Q: The target is a YdhG-like domain-containing protein from Bacillota: MEGNKQVFRSIDEYILQFSPAVQEKLNGLRKLIKESAPDAEEKISWQMPTFVFHGNLVHFAAHKKHIGFYPGASGIDAFKDKLSQYKGSKGAVQFPLDEPLPDELIKEIVRFRVAENKTEAEKKLKKKK

The starting binder is a nanobody, numbered sequentially along its chain: DVQLVESGGGLVQPGGSLRLSCAASGDNPFIVFRGWYRQAPGKQRELVATIINEVLTLYADSVKGRFTISRDNAKNTVYLQMNSLRPEDTAVYYCNAAALGADLDPSEYWGQGTLVTVSS

Backbone model:
């Protein structure tokens, strides 16, 4: 059974649901990702802001006291030492709303994911006739 | 891996109330949203209510003020309290959940549906 499961049509619509202070943080994170992945497309996936570059690149979302950043297991694992100060899980990290975003770390993670997705896309082209 | 089981549907008179439950079972701790959709005969499935990342609760305009979505984390259950029911609320109600895996592999789950009939 197919249907439109997206509540928001854009990242802009998603961000507007929050207070001005949270909007500022979300827009800041969005800008960091866009700068690090200029060829990525924005969309809403799983009711969350999503960047796409040869597949899903990263997601992010506001929670009550933090922003969840979802670069996936490879992104978390590759930067686990630098991420050790933050709460997280295998595929996600939490950035507290009452602290500055770690701008350079976020850029590093996104660039890593861009390179990873590009490599995976090249592998798929080699297997396809 | 996640199974969703709805309950609480039935026949009710206009103006009545029902509470739908959606219990989740199985092995997926990464649910990012849970919600309710409905499908009336001959119509497209439509969103009724959703809880997104535990912070956003959204409702279709047609049910605002009458329906309330809520959750019990200890029971891994989401509820839809439906008050002031109208004949146009007659539909099969589906609970829905989505998870984002550690490798960003998305999973979406649907219950089998529970029928709500609002009729005199």
């Amino acid at each position: 059974m197919e249907g439109n499961k997206q509540v928001f049509r854009s990242i802009d619509e998603y961000i507007l649901q929050f207070s001005p202070a949270v909007q500022e943080k979300l827009n800041g994170l969005r800008k960091l990702i866009k700068e690090s992945a200029p060829d990525a497309e924005e969309k809403i996936s799983w009711q969350m802001p999503t960047f796409v570059f040869h597949g899903n690149l990263v997601h992010f979302a506001a929670h009550k006291k933090h922003i969840g950043f979802y670069p996936g297991a490879s992104g978390i694992d590759a930067f686990k030492d630098k991420l050790s100060q933050y709460k997280g899980s295998k595929g996600a990290v939490q950035f507290p709303l009452d602290e500055p975003l770690p701008d350079e770390l976020i850029k590093e993670i996104v660039r890593f994911r861009v390179a990873e997705n590009k490599t995976e896309a090249e592998k798929k082209l080699k297997k396809k006739k | 891996d996640v199974q969703l089981v709805e309950s609480g549907g039935g026949l009710v008179q206009p103006g009545g109330s029902l509470r739908l439950s959606c219990a989740a079972s199985g092995d997926n701790p990464f649910i990012v949203f849970r919600g309710w959709y409905r499908q009336a005969p001959g119509k497209q499935r439509e969103l009724v209510a959703t809880i997104i990342n535990e912070v956003l609760t959204l409702y279709a305009d047609s049910v605002k003020g009458r329906f309330t979505i809520s959750r019990d984390n200890a029971k891994n259950t989401v509820y839809l309290q439906m008050n002031s029911l109208r004949p146009e609320d007659t539909a099969v109600y589906y609970c829905n959940a989505a998870a984002l895996g550690a490798d960003l592999d998305p999973s979406e789950y649907w219950g089998q549906g529970t029928l709500v009939t609002v009729s005199s």

A: All structures here, and all verdicts on whether binding rises, falls or holds, are computed rather than measured.

Q: The binder's Ala98, in CDR3, rests against the target's Trp46. If the starting design, our incumbent, acquires A98V, which way would binding move?

A: Downward, most likely. The variant has no reliable predicted pose, so its contacts are unknown. Valine's branched side chain may crowd the tryptophan where a lone methyl group fits.

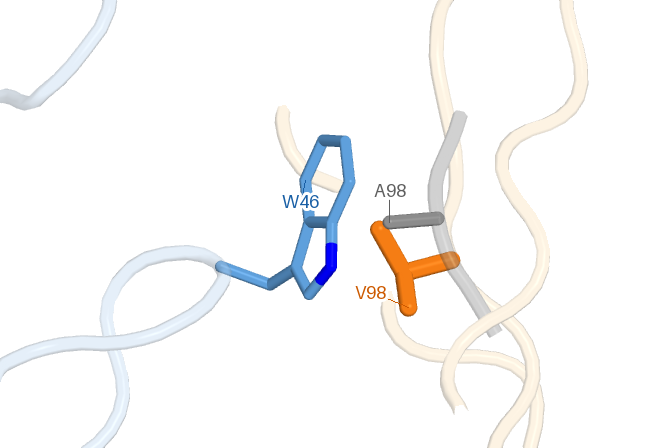
A98V beside the target's Trp46, with the old side chain gray, the new one orange and the target blue. Each close-up shows one of several predicted models, with close polar atoms joined by dashes; the text follows the consensus of the predictions, so the two can differ.

Q: The binder's Leu100, also in CDR3, lies against the target's His59 and Tyr70. Does L100Q damage binding?

A: It does; predicted binding suffers badly. No dependable pose emerges, but a polar amide is probably a poor replacement for a hydrocarbon against these rings.

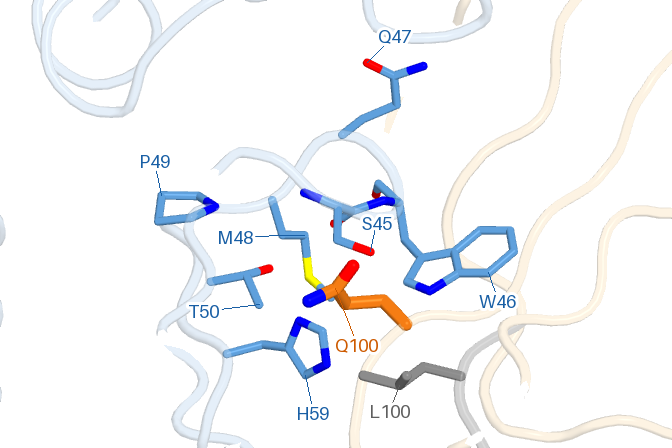
L100Q laid onto the earlier design's pose, near target residues including Trp46, Met48 and His59.

Q: In CDR2, the binder's Leu56 nestles among the target's Phe8, Tyr14, Gln17 and Phe18. Does the L56S variant retain less affinity than the incumbent?

A: Yes, it is predicted to retain far less. Its placement is uncertain, though a small, polar serine would presumably leave this largely aromatic pocket unfilled.

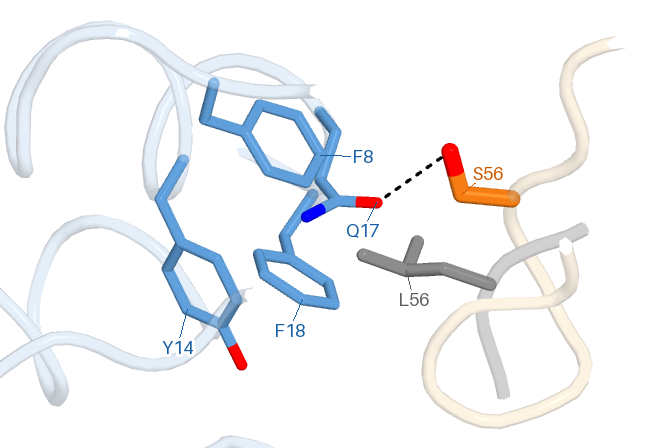
L56S among the target's Phe8, Tyr14, Gln17 and Phe18.

Q: The binder's Asn53, in CDR2, touches the target's His63. Is N53T expected to enhance or reduce affinity?

A: It is expected to enhance it, and this variant becomes the incumbent. Thr53 keeps the His63 contact and adds a hydrogen bond to the backbone of the target's Ala62, while the binder's Glu54 gains one to His63. The shorter threonine seems to place its hydroxyl well for that backbone.

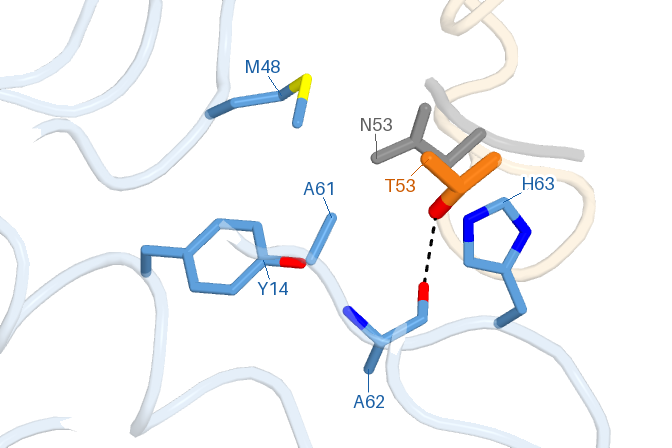
N53T near target residues including Ala61, Ala62 and His63.

Q: The binder's Ala98 meets the target's Trp46, and its Leu100 meets the target's His59 and Tyr70. How would A98F with L100I change engagement?

A: The pair weakens predicted engagement. Phe98 still touches Trp46, but Ile100 sits against the target's Met48 instead of the rings. The binder's Leu104 gains a backbone hydrogen bond to His59, yet in CDR1 Val32 loses Met48, and Phe33 loses the target's Trp46 and Gln47. A reshaped CDR3 may displace CDR1, though neither edit can be blamed alone.

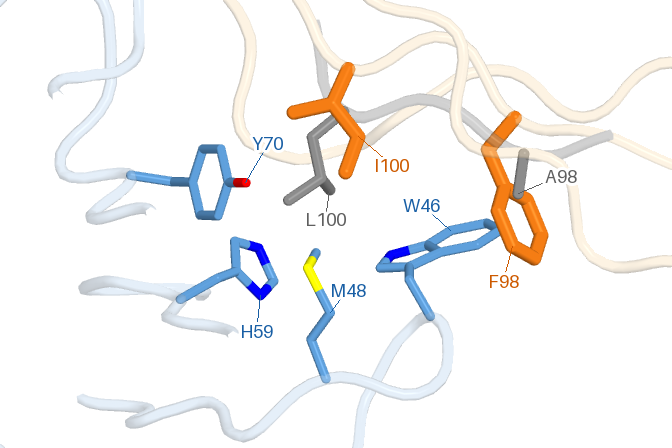
A98F and L100I with the target's Trp46, Met48, His59 and Tyr70.

Q: In CDR2, Val55 contacts the target's Phe18, His63 and Lys64. In CDR3, Ala102 touches the target's Lys90 and hydrogen-bonds, backbone to backbone, with its Ala73. If the incumbent acquires V55P and A102L, where would binding go?

A: Sharply downward, most likely, with no trustworthy pose to inspect. Proline could distort CDR2, or leucine could be too bulky where the backbones meet; the effects cannot be separated.

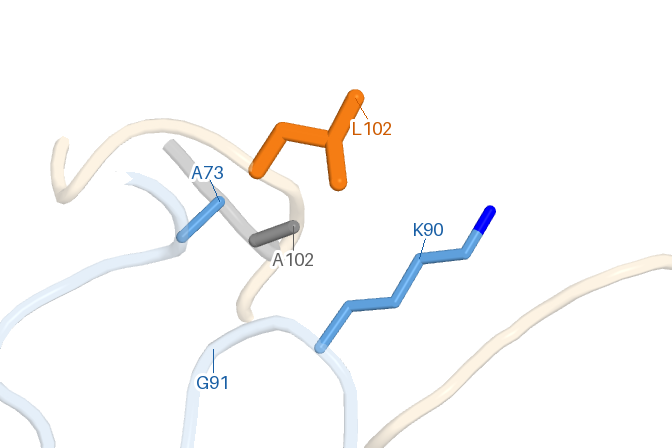
A102L near the target's Ala73, Lys90 and Gly91.

Q: The binder's Leu56 still sits among the target's Phe8, Tyr14, Gln17 and Phe18. Does L56H harm binding?

A: It does; modelled binding drops steeply, and the pose is unresolved. Histidine offers more bulk than serine but is also polar, which suggests that this pocket needs hydrophobic character as well as volume.

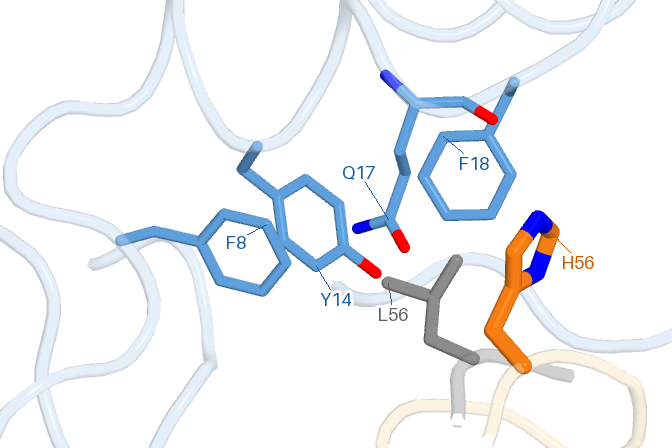
L56H among the target's Phe8, Tyr14, Gln17 and Phe18.

Q: The binder's Phe30, in CDR1, has no lasting target contact, while its Glu54 hydrogen-bonds to the target's His63. Does a variant with F30G and E54D retain less affinity?

A: No, it is predicted to retain about the same, so the incumbent stays. Gly30 also lacks a steady partner. Asp54 touches the target's His63 and Lys64 and hydrogen-bonds to the Lys64 backbone, perhaps trading one bond for an equivalent. Elsewhere, the binder's Val32 replaces its Leu104 on the target's Tyr70, among other gains and losses that appear to balance.

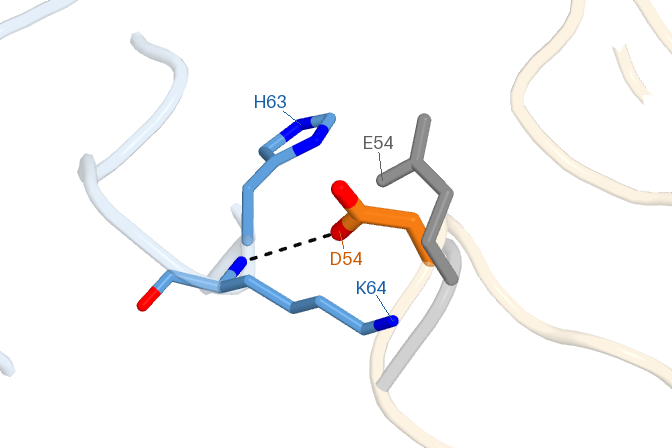
E54D beside the target's His63 and Lys64.

Q: The binder's Pro106, in CDR3, leans on the target's Trp46. Should P106F be affinity-enhancing or affinity-reducing?

A: It is expected to be strongly enhancing, and it joins N53T in the incumbent. Phe106 reaches the target's Ser45 and His59 as well as Trp46. The binder's Leu104 gains contact with the target's Leu57 and a backbone hydrogen bond to His59, and the binder's Glu108 bonds to the backbone of the target's Gly3. The broad phenyl ring probably fills space that proline leaves open.

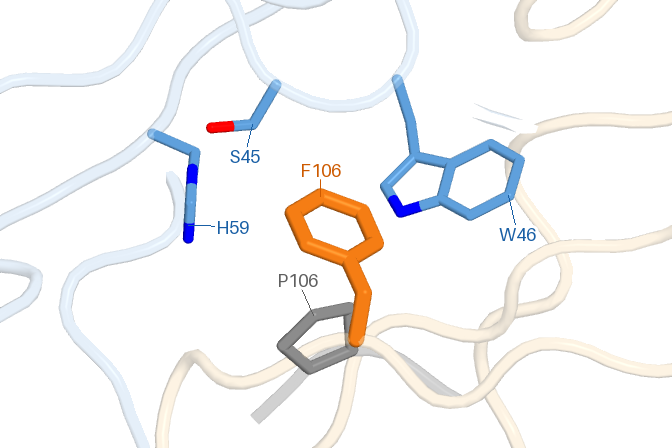
P106F with the target's Ser45, Trp46 and His59.

Q: The binder's Glu54 now touches the target's His63 and Lys64, hydrogen-bonding to the former and to the latter's backbone. How would E54D alone change engagement?

A: It leaves predicted engagement essentially unchanged and is not kept. Asp54 gives up the His63 hydrogen bond but preserves the other contacts, so that bond seems to contribute little.

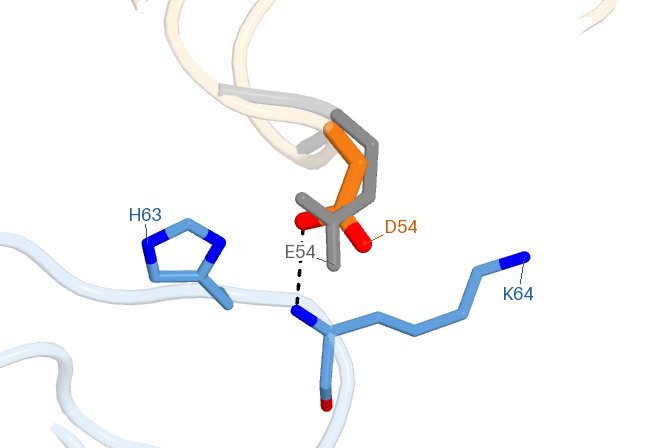
E54D next to the target's His63 and Lys64.

Q: The binder's Leu100 remains against the target's His59 and Tyr70. Supposing the incumbent takes on L100Y, which way would binding move?

A: Far downward, most likely. Tyr100 keeps those contacts and even hydrogen-bonds to the backbone of the target's Gly72 and Gly91. However, the binder's Phe33 leaves the target's Trp46 and Gln47, and framework Tyr37 loses its hydrogen bond to the target's Gly3. Accommodating the larger ring may shift the binder, costing more than the new bonds return.

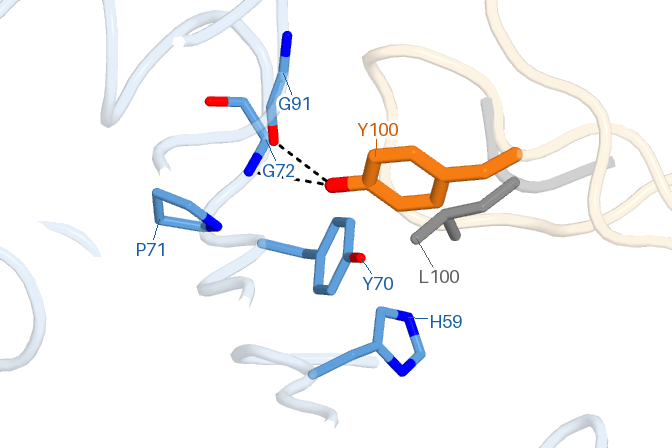
L100Y with the target's His59, Tyr70, Pro71, Gly72 and Gly91.

Q: In this incumbent, the binder's Phe30 contacts the target's Tyr70, Ser89 and Ala92, and its Glu54 holds the target's His63 and Lys64. Does F30G with E54D damage binding here?

A: It doesn't; predicted binding improves, and both edits enter the incumbent. Gly30 makes no stable contact, and Asp54 keeps all but the His63 hydrogen bond. The binder's Arg45 gains a salt bridge with the target's Glu2, while its Val55 and Glu108 reach the target's Ala62 and Met1, respectively. Since E54D alone is neutral, F30G appears to make the difference, at least alongside Asp54. Removing the ring may let the binder settle better once Phe106 is present.

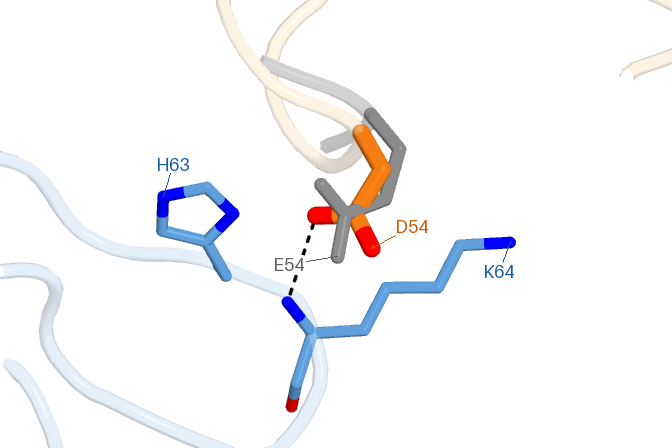
E54D alongside the target's His63 and Lys64.

Q: The binder's Ile52, in CDR2, touches the target's Gln47, and its Phe106 touches the target's Met1, Ser45, Trp46 and His59. Does a variant with I52F and F106L retain less affinity?

A: Yes, much less, by prediction. Phe52 stays on Gln47, while Leu106 trades Met1 and His59 for the target's Met48. The binder's Phe33 also comes away from Trp46 and Gln47. Added bulk at 52, the missing ring at 106, or both could be responsible.

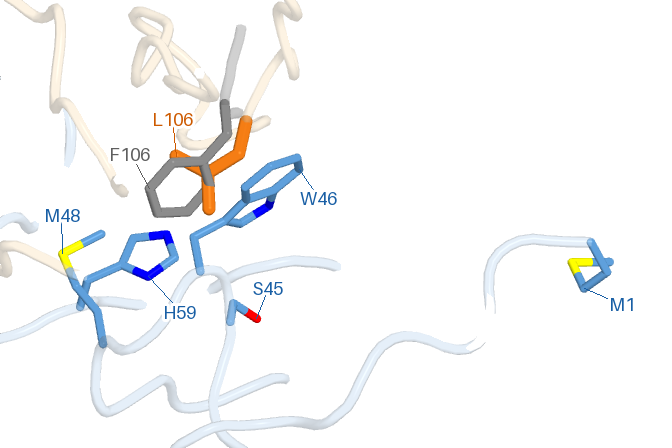
F106L with the target's Met1, Ser45, Trp46, Met48 and His59.

Q: With the binder's Ile52 against the target's Gln47, is I52V expected to raise or lower affinity?

A: It is expected to do neither, so the incumbent stands. Val52 still reaches Gln47, as does the binder's Leu58 now. Isoleucine's extra carbon seems dispensable.

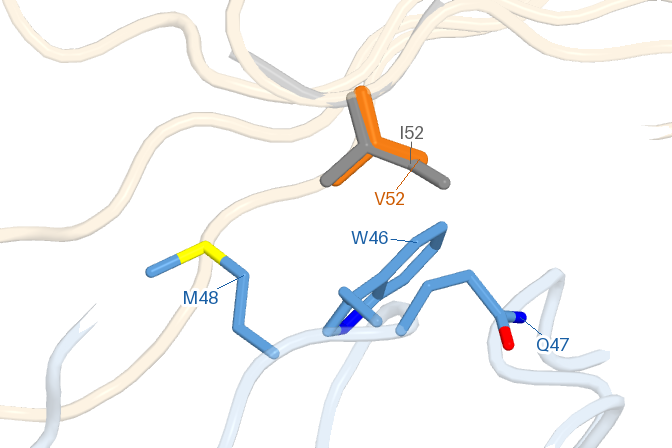
I52V near the target's Trp46, Gln47 and Met48.

Q: How would L56Y change engagement, given that the binder's Leu56 contacts the target's Phe8, Tyr14, Gln17 and Phe18?

A: It weakens modelled engagement. Tyr56 keeps Phe8 and Gln17 but misses Tyr14 and Phe18, and the salt bridge to the target's Glu2 disappears. Tyrosine probably supplies some of the hydrophobic surface needed, but its long, flat shape fits less well than leucine's.

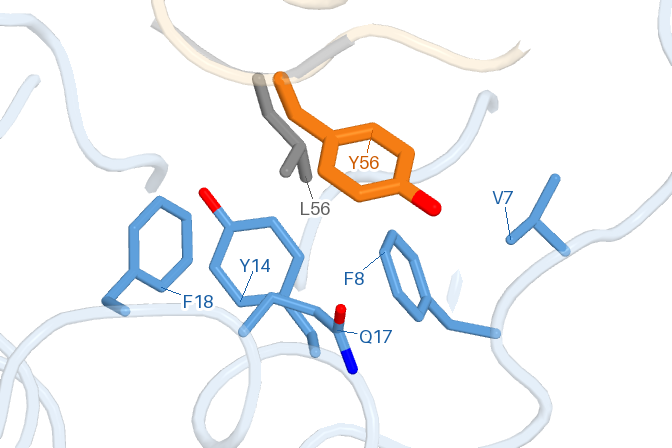
L56Y with the target's Val7, Phe8, Tyr14, Gln17 and Phe18.

Q: The binder's Phe106 lies against the target's Met1, Ser45, Trp46 and His59. If the incumbent acquires F106M, where would binding head?

A: Downward, most likely. Met106 touches only Trp46, the binder's Leu104 loses its backbone hydrogen bond to His59, and the salt bridge to the target's Glu2 goes too. A flexible hydrophobic chain apparently cannot stand in for the rigid ring.

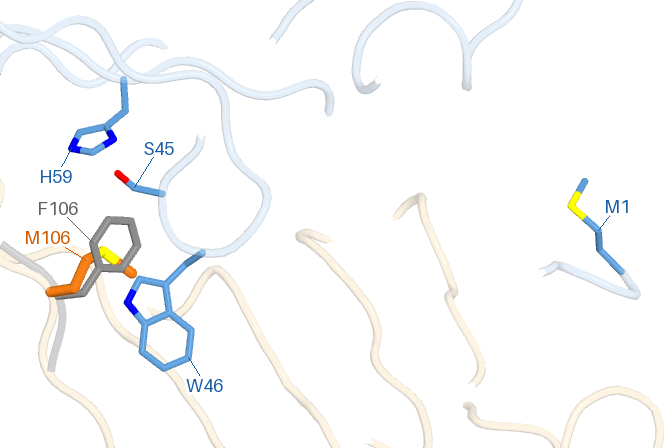
F106M with the target's Met1, Ser45, Trp46 and His59.

Q: The binder's Asp54 touches the target's His63 and Lys64 and bonds to the Lys64 backbone. Does D54M hurt binding?

A: It doesn't; predicted binding is about stable, and the incumbent stays. Met54 only grazes Lys64, and framework links to the target's Gly3 and Glu2 are lost, including the salt bridge. The contacts do not explain why this costs so little.

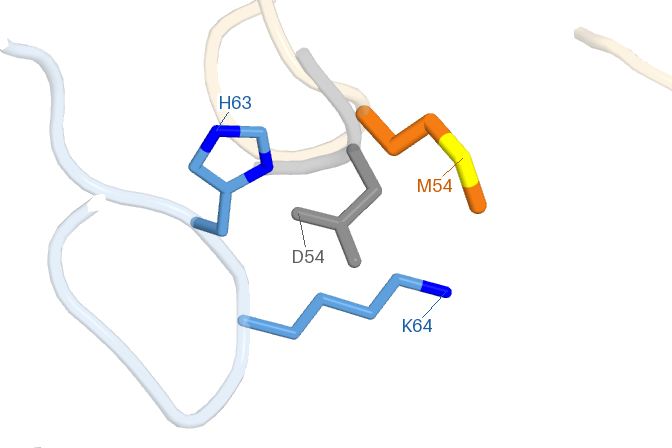
D54M beside the target's His63 and Lys64.

Q: Which design comes out best overall?

A: The one carrying F30G, N53T, E54D and P106F, which is predicted to bind far better than the start: DVQLVESGGGLVQPGGSLRLSCAASGDNPGIVFRGWYRQAPGKQRELVATIITDVLTLYADSVKGRFTISRDNAKNTVYLQMNSLRPEDTAVYYCNAAALGADLDFSEYWGQGTLVTVSS

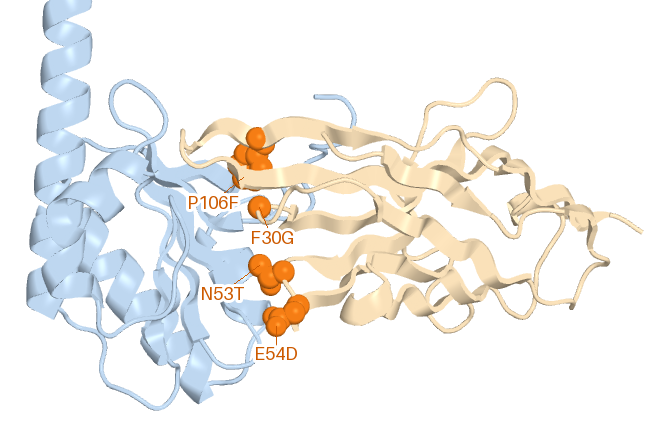
The whole final complex, with the target pale blue, the binder pale orange and the side chains that differ from the start as orange spheres.

Q: What does this target want from a binder?

A: The predictions favor closely fitted hydrophobic side chains: leucine at 56 for the target's pocket of Phe8, Tyr14 and Phe18, leucine at 100 against its His59 and Tyr70, and phenylalanine at 106 across its Ser45, Trp46 and His59. They also favor threonine at 53, bonding to the target's Ala62 backbone, and a small alanine at 98. Glycine at 30 helps in the company of Asp54 and Phe106. Binder position 54 accepts glutamate, aspartate or methionine, and 52 accepts valine.

They disfavor polar or larger aromatic replacements at 56 and 100, even when these add hydrogen bonds, as well as valine at 98 and methionine at 106. They also argue against A98F with L100I, V55P with A102L, and I52F with F106L, though only as pairs.